Side-chain swaps in a nanobody against a nuclear transport factor 2 family protein

The target is a nuclear transport factor 2 family protein from Pseudomonadaceae.

Target sequence: MAHKPYEGAPAVNLILNTVLQVFEGFRYHRELASAEGRDVVLEFSASVGDRELKGIDLIRFDETGRIIEFEVMVRPMSGLQALGDEMKRRLAAYGGS

Starting nanobody, numbered sequentially along the chain: EVQLVESGGGLVQPGRSLTLSCAASGFTVSTAYMGWYRQAPGKQRELVAAILASIIRYADSVKGRFTISRDNAKNSIYLQMNSLRPEDTALYYCAAQVFPFFLETYWGQGTQVTVSS

Predicted starting complex, target first:
Amino acid sequence: MAHKPYEGAPAVNLILNTVLQVFEGFRYHRELASAEGRDVVLEFSASVGDRELKGIDLIRFDETGRIIEFEVMVRPMSGLQALGDEMKRRLAAYGGS
Amino acid sequence: EVQLVESGGGLVQPGRSLTLSCAASGFTVSTAYMGWYRQAPGKQRELVAAILASIIRYADSVKGRFTISRDNAKNSIYLQMNSLRPEDTALYYCAAQVFPFFLETYWGQGTQVTVSS
């Protein structure tokens, strides 16, 4: 039984739109780059409800200037938990709950 | 829906200036990786300038002559092109890789810049 991540664009769009709705006050702050600018770290802050969170985006560019790697780290656990809970709530409601 | 609409292209004489604009909708430019690319006839599309947060990148061929900027209130980016040369002639595209999934690229339709005497 193939596990399918062959869900189409609607499922991807739902996830993207849900994340955009959950974060409030998203801002980048500290910005660090390697000498050649290929690797970049962007520190951000945001809120989910009354919980504040901070994180970093680890980003790598290819030689054509496109982002080819993207990784997110978030703190504190209570903020990460709030994000997870709200994402779960919204996605469950969309899926016919 | 993500949409990018370029404007400001045209025919100009060498040494003159031109400003390109890209209006974005469906996302916020302040948190996106935005860029200008160009494609001359018979050539591959190449990066001209890009902006992510406060980090700005330029192709070597345009450094010192072109300036990328962002206006968050108008949800737009711009490319100020000074000291234009015939080799800057190309179709210029606005592009975005949008938070939170920076790996998908959205493209505008392009605006033509022609530099000739």
């Amino acid at each position: 039984m193939a596990h399918k991540p062959y869900e189409g664009a609607p499922a991807v769009n739902l996830i993207l739109n849900t994340v955009l709705q959950v974060f409030e006050g998203f801002r980048y702050h500290r910005e660090l780059a390697s000498a050649e600018g290929r690797d970049v770290v962007l520190e951000f802050s945001a809120s989910v409800g009354d919980r504040e969170l901070k994180g970093i985006d680890l980003i790598r560019f290819d030689e054509t200037g496109r982002i080819i790697e993207f990784e997110v780290m978030v703190r504190p656990m209570s903020g990460l938990q709030a994000l997870g809970d709200e994402m779960k709530r919204r996605l469950a409601a969309y899926g016919g709950s | 829906e993500v949409q990018l609409v370029e404007s400001g292209g045209g025919l100009v004489q060498p040494g003159r200036s031109l400003t390109l604009s890209c209006a974005a909708s469906g996302f916020t430019v302040s948190t996106a990786y935005m860029g200008w690319y160009r494609q001359a006839p018979g050539k591959q599309r190449e990066l001209v300038a890009a902006i992510l947060a406060s980090i700005i990148r330029y192709a070597d061929s345009v450094k010192g002559r072109f300036t990328i900027s962002r206006d968050n209130a108008k949800n737009s980016i711009y490319l100020q092109m000074n000291s234009l040369r015939p080799e800057d002639t190309a179709l210029y595209y606005c592009a975005a890789q949008v938070f939170p999934f920076f790996l998908e690229t959205y493209w505008g339709q392009g605006t033509q810049v022609t530099v000739s005497s």

Every structure and outcome here is computed, and nothing is measured in a lab.

Is the predicted binding tighter or looser after A53Y/F99M, in the binder's CDR2 and CDR3 loops?

Prediction: Looser. In the starting design, binder Ala53 sits against target Tyr28, Glu31 and Leu42, and binder Phe99 lies on target Phe23 and Phe26. The new design cannot be placed reliably on the target. A tyrosine may be too large for the alanine's space, but this pair alone cannot tell us which swap is responsible. The starting nanobody remains the working design.

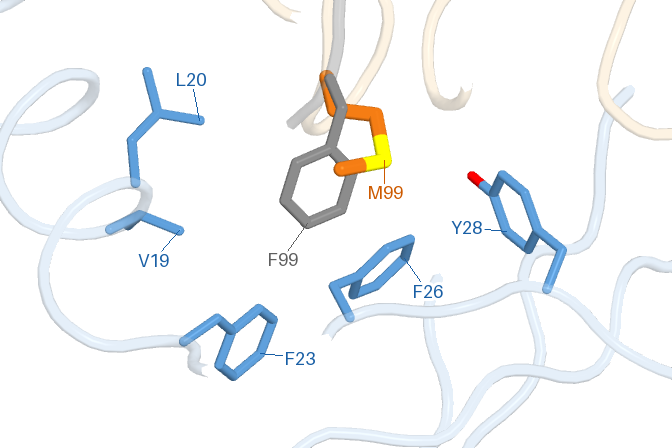
F99M near target Phe23, Phe26 and Tyr28, with the old side chain gray, the new one orange and target residues blue. Only one of the repeated predictions is pictured each time, with dashes for its possible hydrogen bonds; the discussion ignores those that don't recur across predictions.

Would you expect A53V/F99M to raise, lower or preserve binding?

Prediction: It raises it, and this becomes the working design. Binder Val53 keeps the alanine's three partners, while Met99 reaches target Tyr28, Asp57, Ile59 and Phe70. The nanobody shifts: its Pro100 gains target Phe23 and Phe26 and its Thr31 gains Tyr28, though its Gln97 loses a hydrogen bond to Ile67. Flexible methionine may fit where a rigid ring cannot. Only position 53 differs from the previous design, so valine suits that site better than tyrosine, probably because of size.

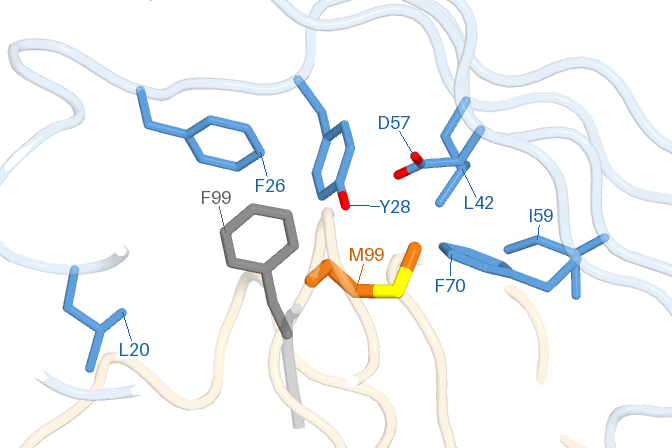
F99M among target Tyr28, Asp57, Ile59 and Phe70.

True or false: T31Q/Y33F, in CDR1, would boost the computed affinity?

Prediction: False; affinity goes down. Binder Thr31 rests on target Phe26 and Tyr28, and binder Tyr33 touches target Phe61 and Ile67 while hydrogen bonding to the Gly65 backbone. Glutamine is longer than threonine, and phenylalanine lacks the hydroxyl. Either could matter, and no dependable structure emerges to separate them.

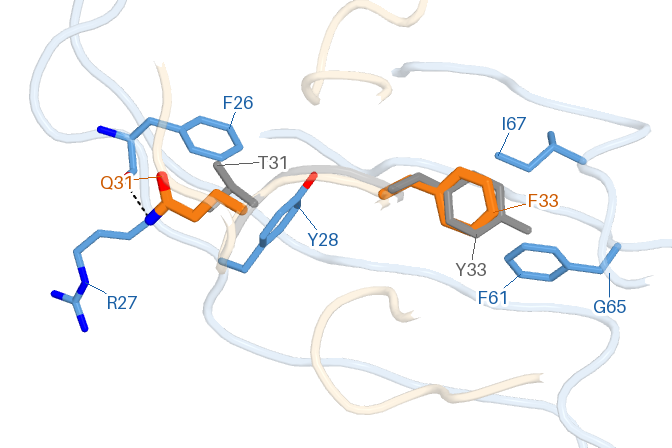
T31Q/Y33F beside target Phe26, Tyr28, Phe61, Gly65 and Ile67.

Tighter or looser modelled binding after E104H/Y106P, in CDR3?

Prediction: Neither, really, so the working design stays. Binder position 104 only grazes the target as either residue. Binder Tyr106 leans on target Leu16, whereas the proline just brushes Asn13. Meanwhile binder Phe27 picks up target Leu20, which may offset the loss.

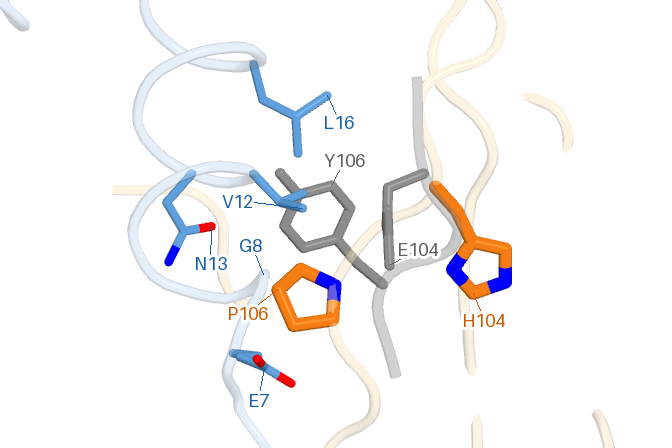
E104H/Y106P near target Val12, Asn13 and Leu16.

Does F102M/E104R raise, lower or preserve predicted binding?

Prediction: It preserves it, and neither swap is kept. Binder Met102 covers target Ile67 and Phe70 as the phenylalanine does, suggesting that this greasy patch does not require a ring. Binder Arg104 adds packing against target Val12 and a hydrogen bond to Asn13, yet the pair gains nothing overall.

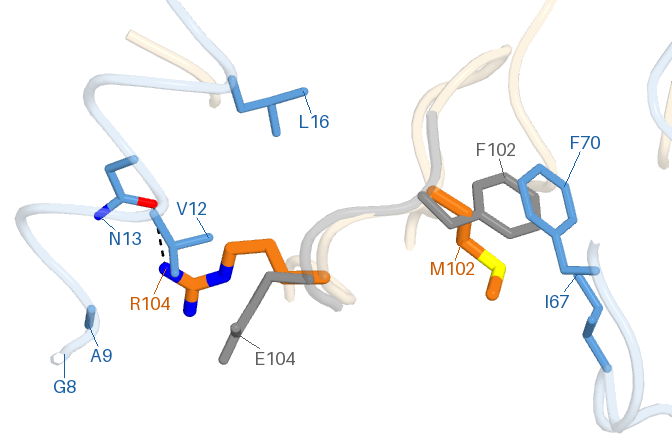
F102M/E104R with target Val12, Asn13, Ile67 and Phe70.

True or false: M99Y would improve the modelled affinity?

Prediction: False; affinity falls. Of the methionine's target partners, Tyr28, Asp57, Ile59 and Phe70, tyrosine keeps only Phe70. The nanobody shifts, restoring the hydrogen bond from its Gln97 to target Ile67 but giving up the contacts that its Thr31 and Pro100 gained earlier. This resembles the arrangement with Phe99, so an aromatic ring here seems to keep the loop from settling as well. Met99 stays.

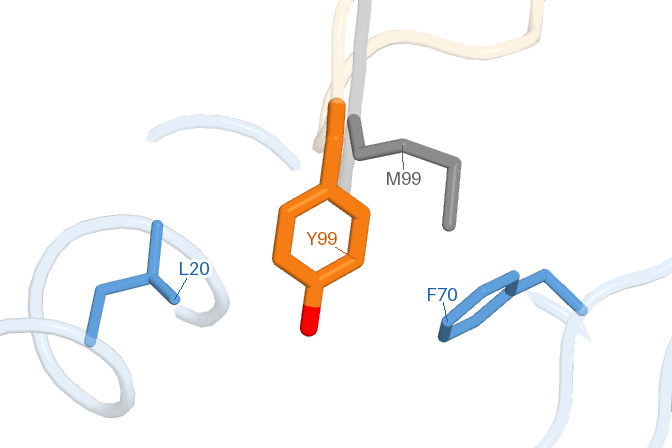
M99Y beside target Leu20 and Phe70.

Should we expect tighter or looser binding after S54Y/E104W?

Prediction: Looser. In the working design, binder Ser54 hydrogen bonds to target Glu31, and binder Glu104 hardly reaches target Val12. With two bulky aromatics in their place, the nanobody's position becomes uncertain. Losing the serine's bond is a plausible cause, but there are no trustworthy new contacts to check that against.

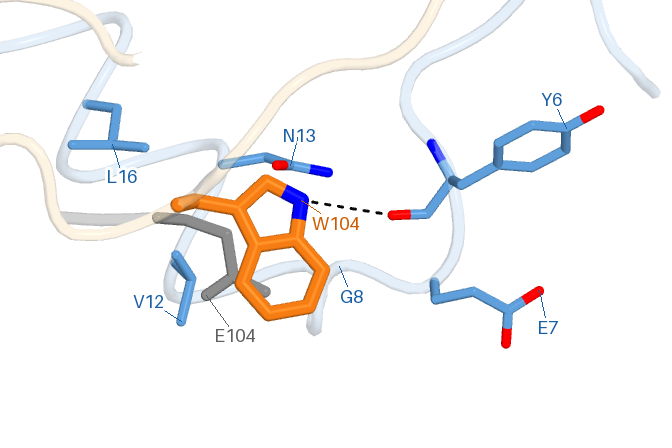
E104W near target Tyr6, Val12, Asn13 and Leu16.

Is computed binding raised, lowered or preserved by I55V/F101Y?

Prediction: Lowered. The nanobody adopts a different orientation. Its Ile55 touches target Glu31 and Val40, whereas the valine meets Leu42. Binder Phe101 nestles among target Val19, Phe23 and Val72, but the tyrosine finds no lasting contact. Burying a hydroxyl among nonpolar side chains is costly and could explain this, although the shorter residue at 55 may contribute.

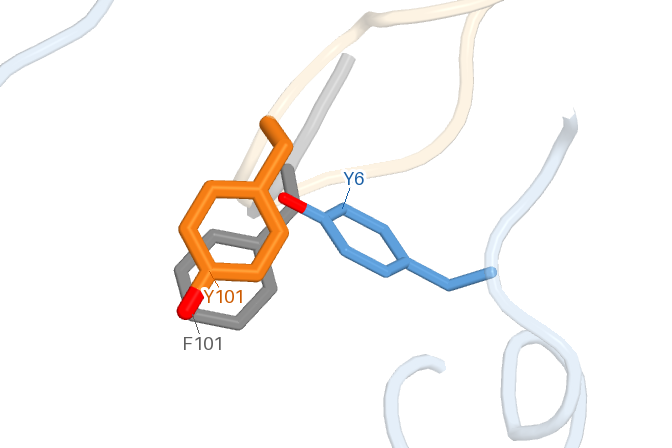
F101Y shown with target Tyr6.

True or false: R57N/V98I would boost the predicted affinity?

Prediction: True, affinity goes up, and both swaps join the working design. Binder Arg57 touches target Phe61 and hydrogen bonds to the Gly37 backbone; the smaller asparagine lies against Gly65 instead. Binder Ile98 keeps the valine's partner, target Leu20, and offers it more nonpolar surface. Elsewhere, the binder's framework residues Arg45 and Leu47 engage target Arg66, and its Glu104 meets target Tyr6. We cannot divide the credit between the two swaps.

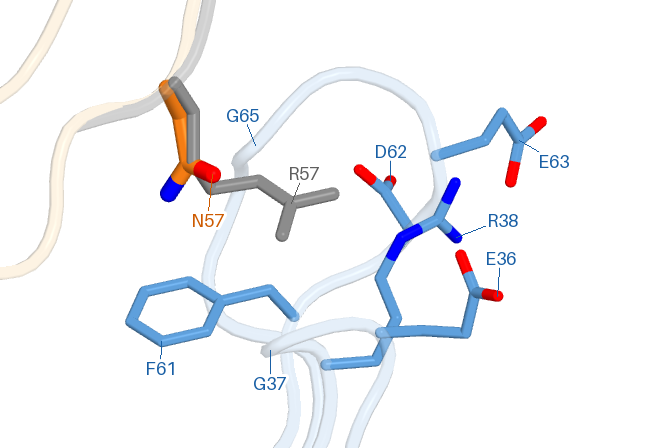
R57N near target Gly37, Phe61 and Gly65.

Tighter or looser computed binding after I55V/Q97Y?

Prediction: Much looser. Binder Ile55 now lies on target Val40 and Phe61, while binder Gln97 only skims target Ile67. The new design has no reliable placement. Valine may leave a gap, or tyrosine may crowd the interface. I55V appears in two losing designs, which casts suspicion on it without isolating it.

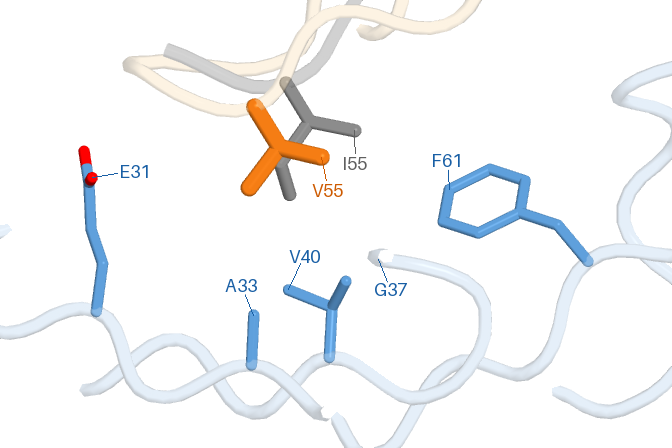
I55V beside target Glu31, Val40 and Phe61.

Would S54Y/Y106W raise, lower or preserve modelled binding?

Prediction: It lowers it. Binder Tyr54 still touches target Glu31, but the serine's hydrogen bond is gone. Binder Trp106 keeps the tyrosine's contact with target Leu16 and adds Asn13, while binder Leu103 loses its hold on that leucine. Both designs carrying S54Y fare worse, hinting that Glu31 prefers a small hydrogen bond donor, though each also carries a new tryptophan.

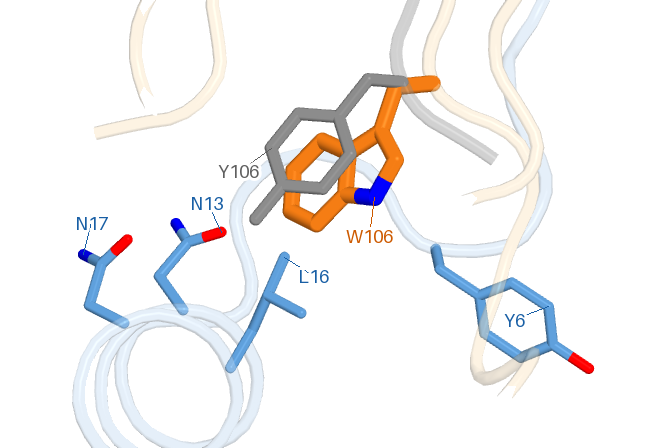
Y106W near target Asn13, Leu16 and Asn17.

True or false: Y106P by itself would increase the expected affinity?

Prediction: True, affinity rises, and Pro106 enters the working design. The proline sits on target Val12, leaving the tyrosine's partner Leu16. Binder Val2 now touches that leucine and makes a backbone hydrogen bond to target Asn13, and binder Leu103 gains target Val19. The costs are the binder's Arg45 hydrogen bond and its Glu104 packing. Removing the large ring may let the nanobody's N-terminus approach the target helix. The same swap is neutral alongside E104H in an earlier design, so its value appears to depend on context.

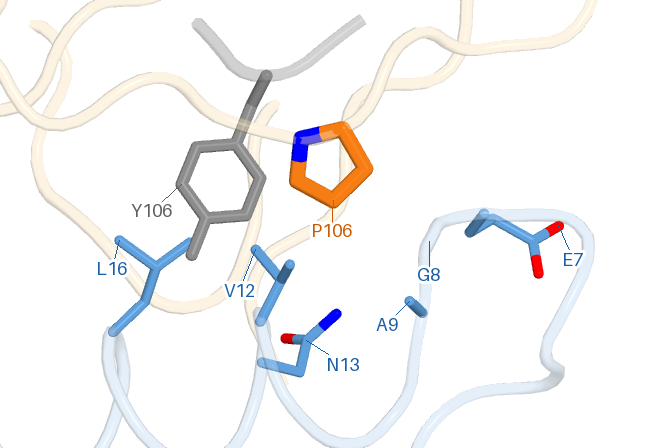
Y106P beside target Val12, Asn13 and Leu16.

Is predicted binding tighter or looser after F102L?

Prediction: Neither, really. Binder Phe102 spans target Ile67 and Phe70, and leucine retains only Phe70. Together with the methionine design, this suggests that several sizeable hydrophobic residues can serve here. The working design keeps Phe102.

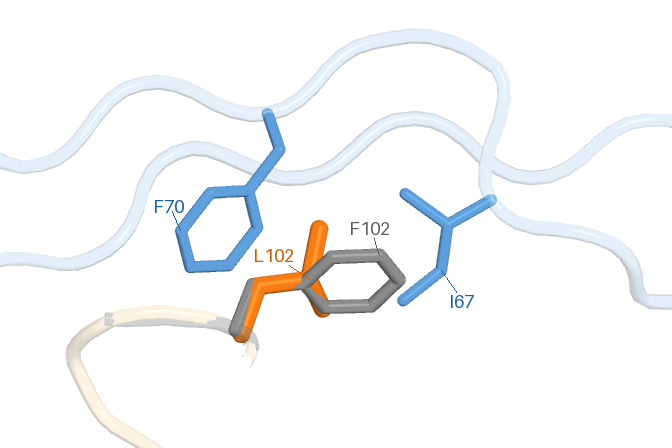
F102L with target Ile67 and Phe70.

Do you expect V53L/E104Y to raise, lower or preserve binding?

Prediction: It preserves it, and neither swap is carried forward. Binder Val53 at this stage touches target Tyr28, and leucine adds Glu31 and Leu42, but binder Ile55 loses its own contact with that glutamate, perhaps an even trade. Binder Tyr104, like Glu104, makes only glancing contact with target Val12 and Leu16.

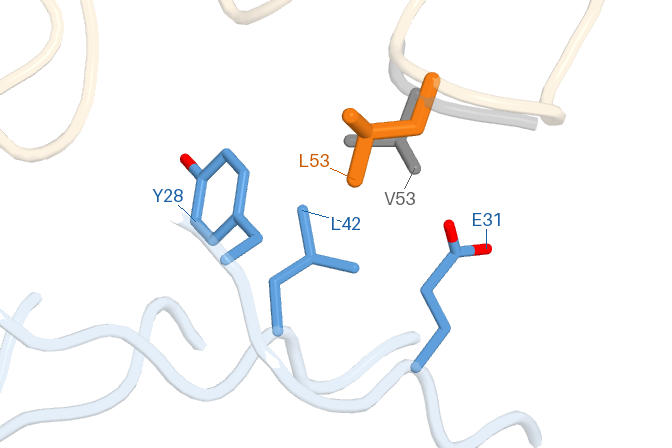
V53L among target Tyr28, Glu31 and Leu42.

True or false: P106N would boost the computed affinity?

Prediction: False; affinity drops. Asparagine gives up the proline's seat on target Val12 and scarcely reaches Leu16. Binder Val2 loses its hydrogen bond to target Asn13, binder Leu103 leaves target Val19, and binder Ile98 moves from target Leu20 to Leu16. Renewed contacts from the binder's Arg45 and Glu104 do not compensate. Being smaller than tyrosine is apparently not enough; proline's rigid, nonpolar ring probably matters too.

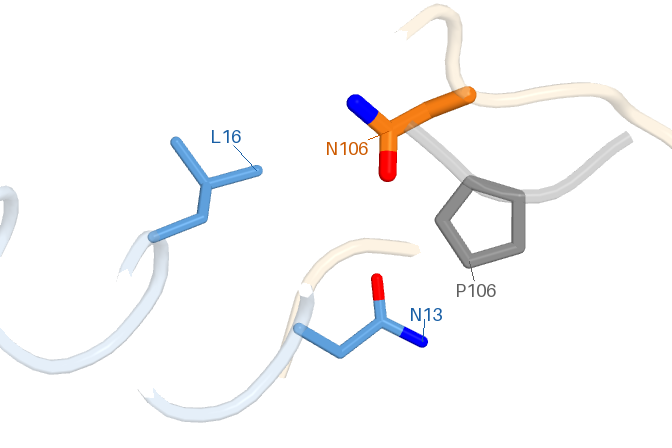
P106N near target Asn13 and Leu16.

Tighter or looser modelled binding after I98L?

Prediction: About the same. Binder Leu98 holds target Leu20, as isoleucine does, and also reaches Leu16. The two side chains are equal in size and similarly greasy, which may be all this helix surface asks for. Ile98 stays.

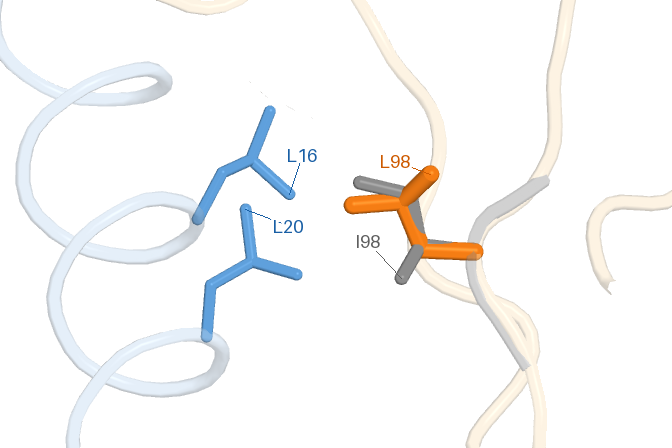
I98L beside target Leu16 and Leu20.

True or false: Y33F by itself would improve the predicted affinity?

Prediction: False; affinity stays level, and binder Tyr33 is retained. Phenylalanine loses the hydrogen bond to the target's Gly65 backbone but still rests on Ile67, so the hydroxyl looks dispensable. That points to T31Q as the likelier trouble in T31Q/Y33F, although the working design has changed since then.

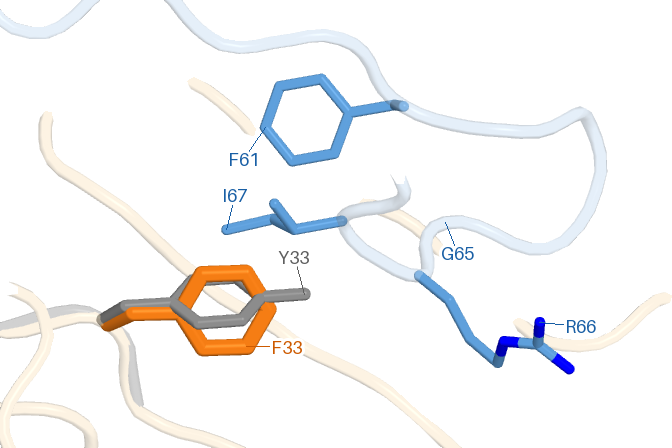
Y33F near target Phe61, Gly65 and Ile67.

The best design overall carries A53V/R57N/V98I/F99M/Y106P. It is predicted to bind far better than the starting nanobody, and its interface is modelled with confidence.

Final sequence: EVQLVESGGGLVQPGRSLTLSCAASGFTVSTAYMGWYRQAPGKQRELVAAILVSIINYADSVKGRFTISRDNAKNSIYLQMNSLRPEDTALYYCAAQIMPFFLETPWGQGTQVTVSS

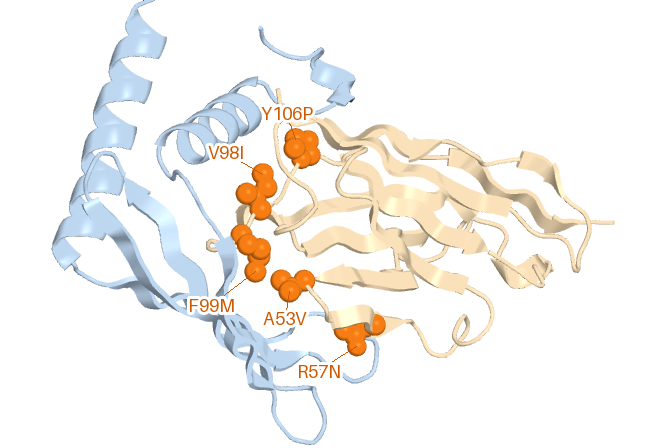
The final complex, with the target pale blue, the binder pale orange and the side chains that differ from the start as orange spheres.

So what does this target want from a binder? The predictions favor a hydrophobic CDR3 spread over its nonpolar surface. Flexible binder Met99 meets target Phe26, Tyr28 and Phe70; binder Pro100 meets target Phe23, Phe26 and Phe44; and binder Phe101 meets target Phe23, Val72 and Leu83. Binder positions 98 and 102 accept more than one hydrophobic shape. Along the target helix, the binder's Leu103, Val2 and a compact Pro106 cover the stretch from Val12 to Val19.

In the binder's other loops, the predictions favor a modest aliphatic residue at 53 against target Tyr28, and an aromatic ring at 33, with or without a hydroxyl, against target Ile67. On the evidence of paired swaps only, they also favor Thr31, Ile55, Asn57 and a Ser54 that hydrogen bonds to target Glu31. They disfavor tyrosine at 99 or 53 and asparagine at 106, and, less certainly, tyrosine at 54, 97 or 101. No design with a swap at 104 comes out ahead, and an added contact does not by itself mean tighter predicted binding.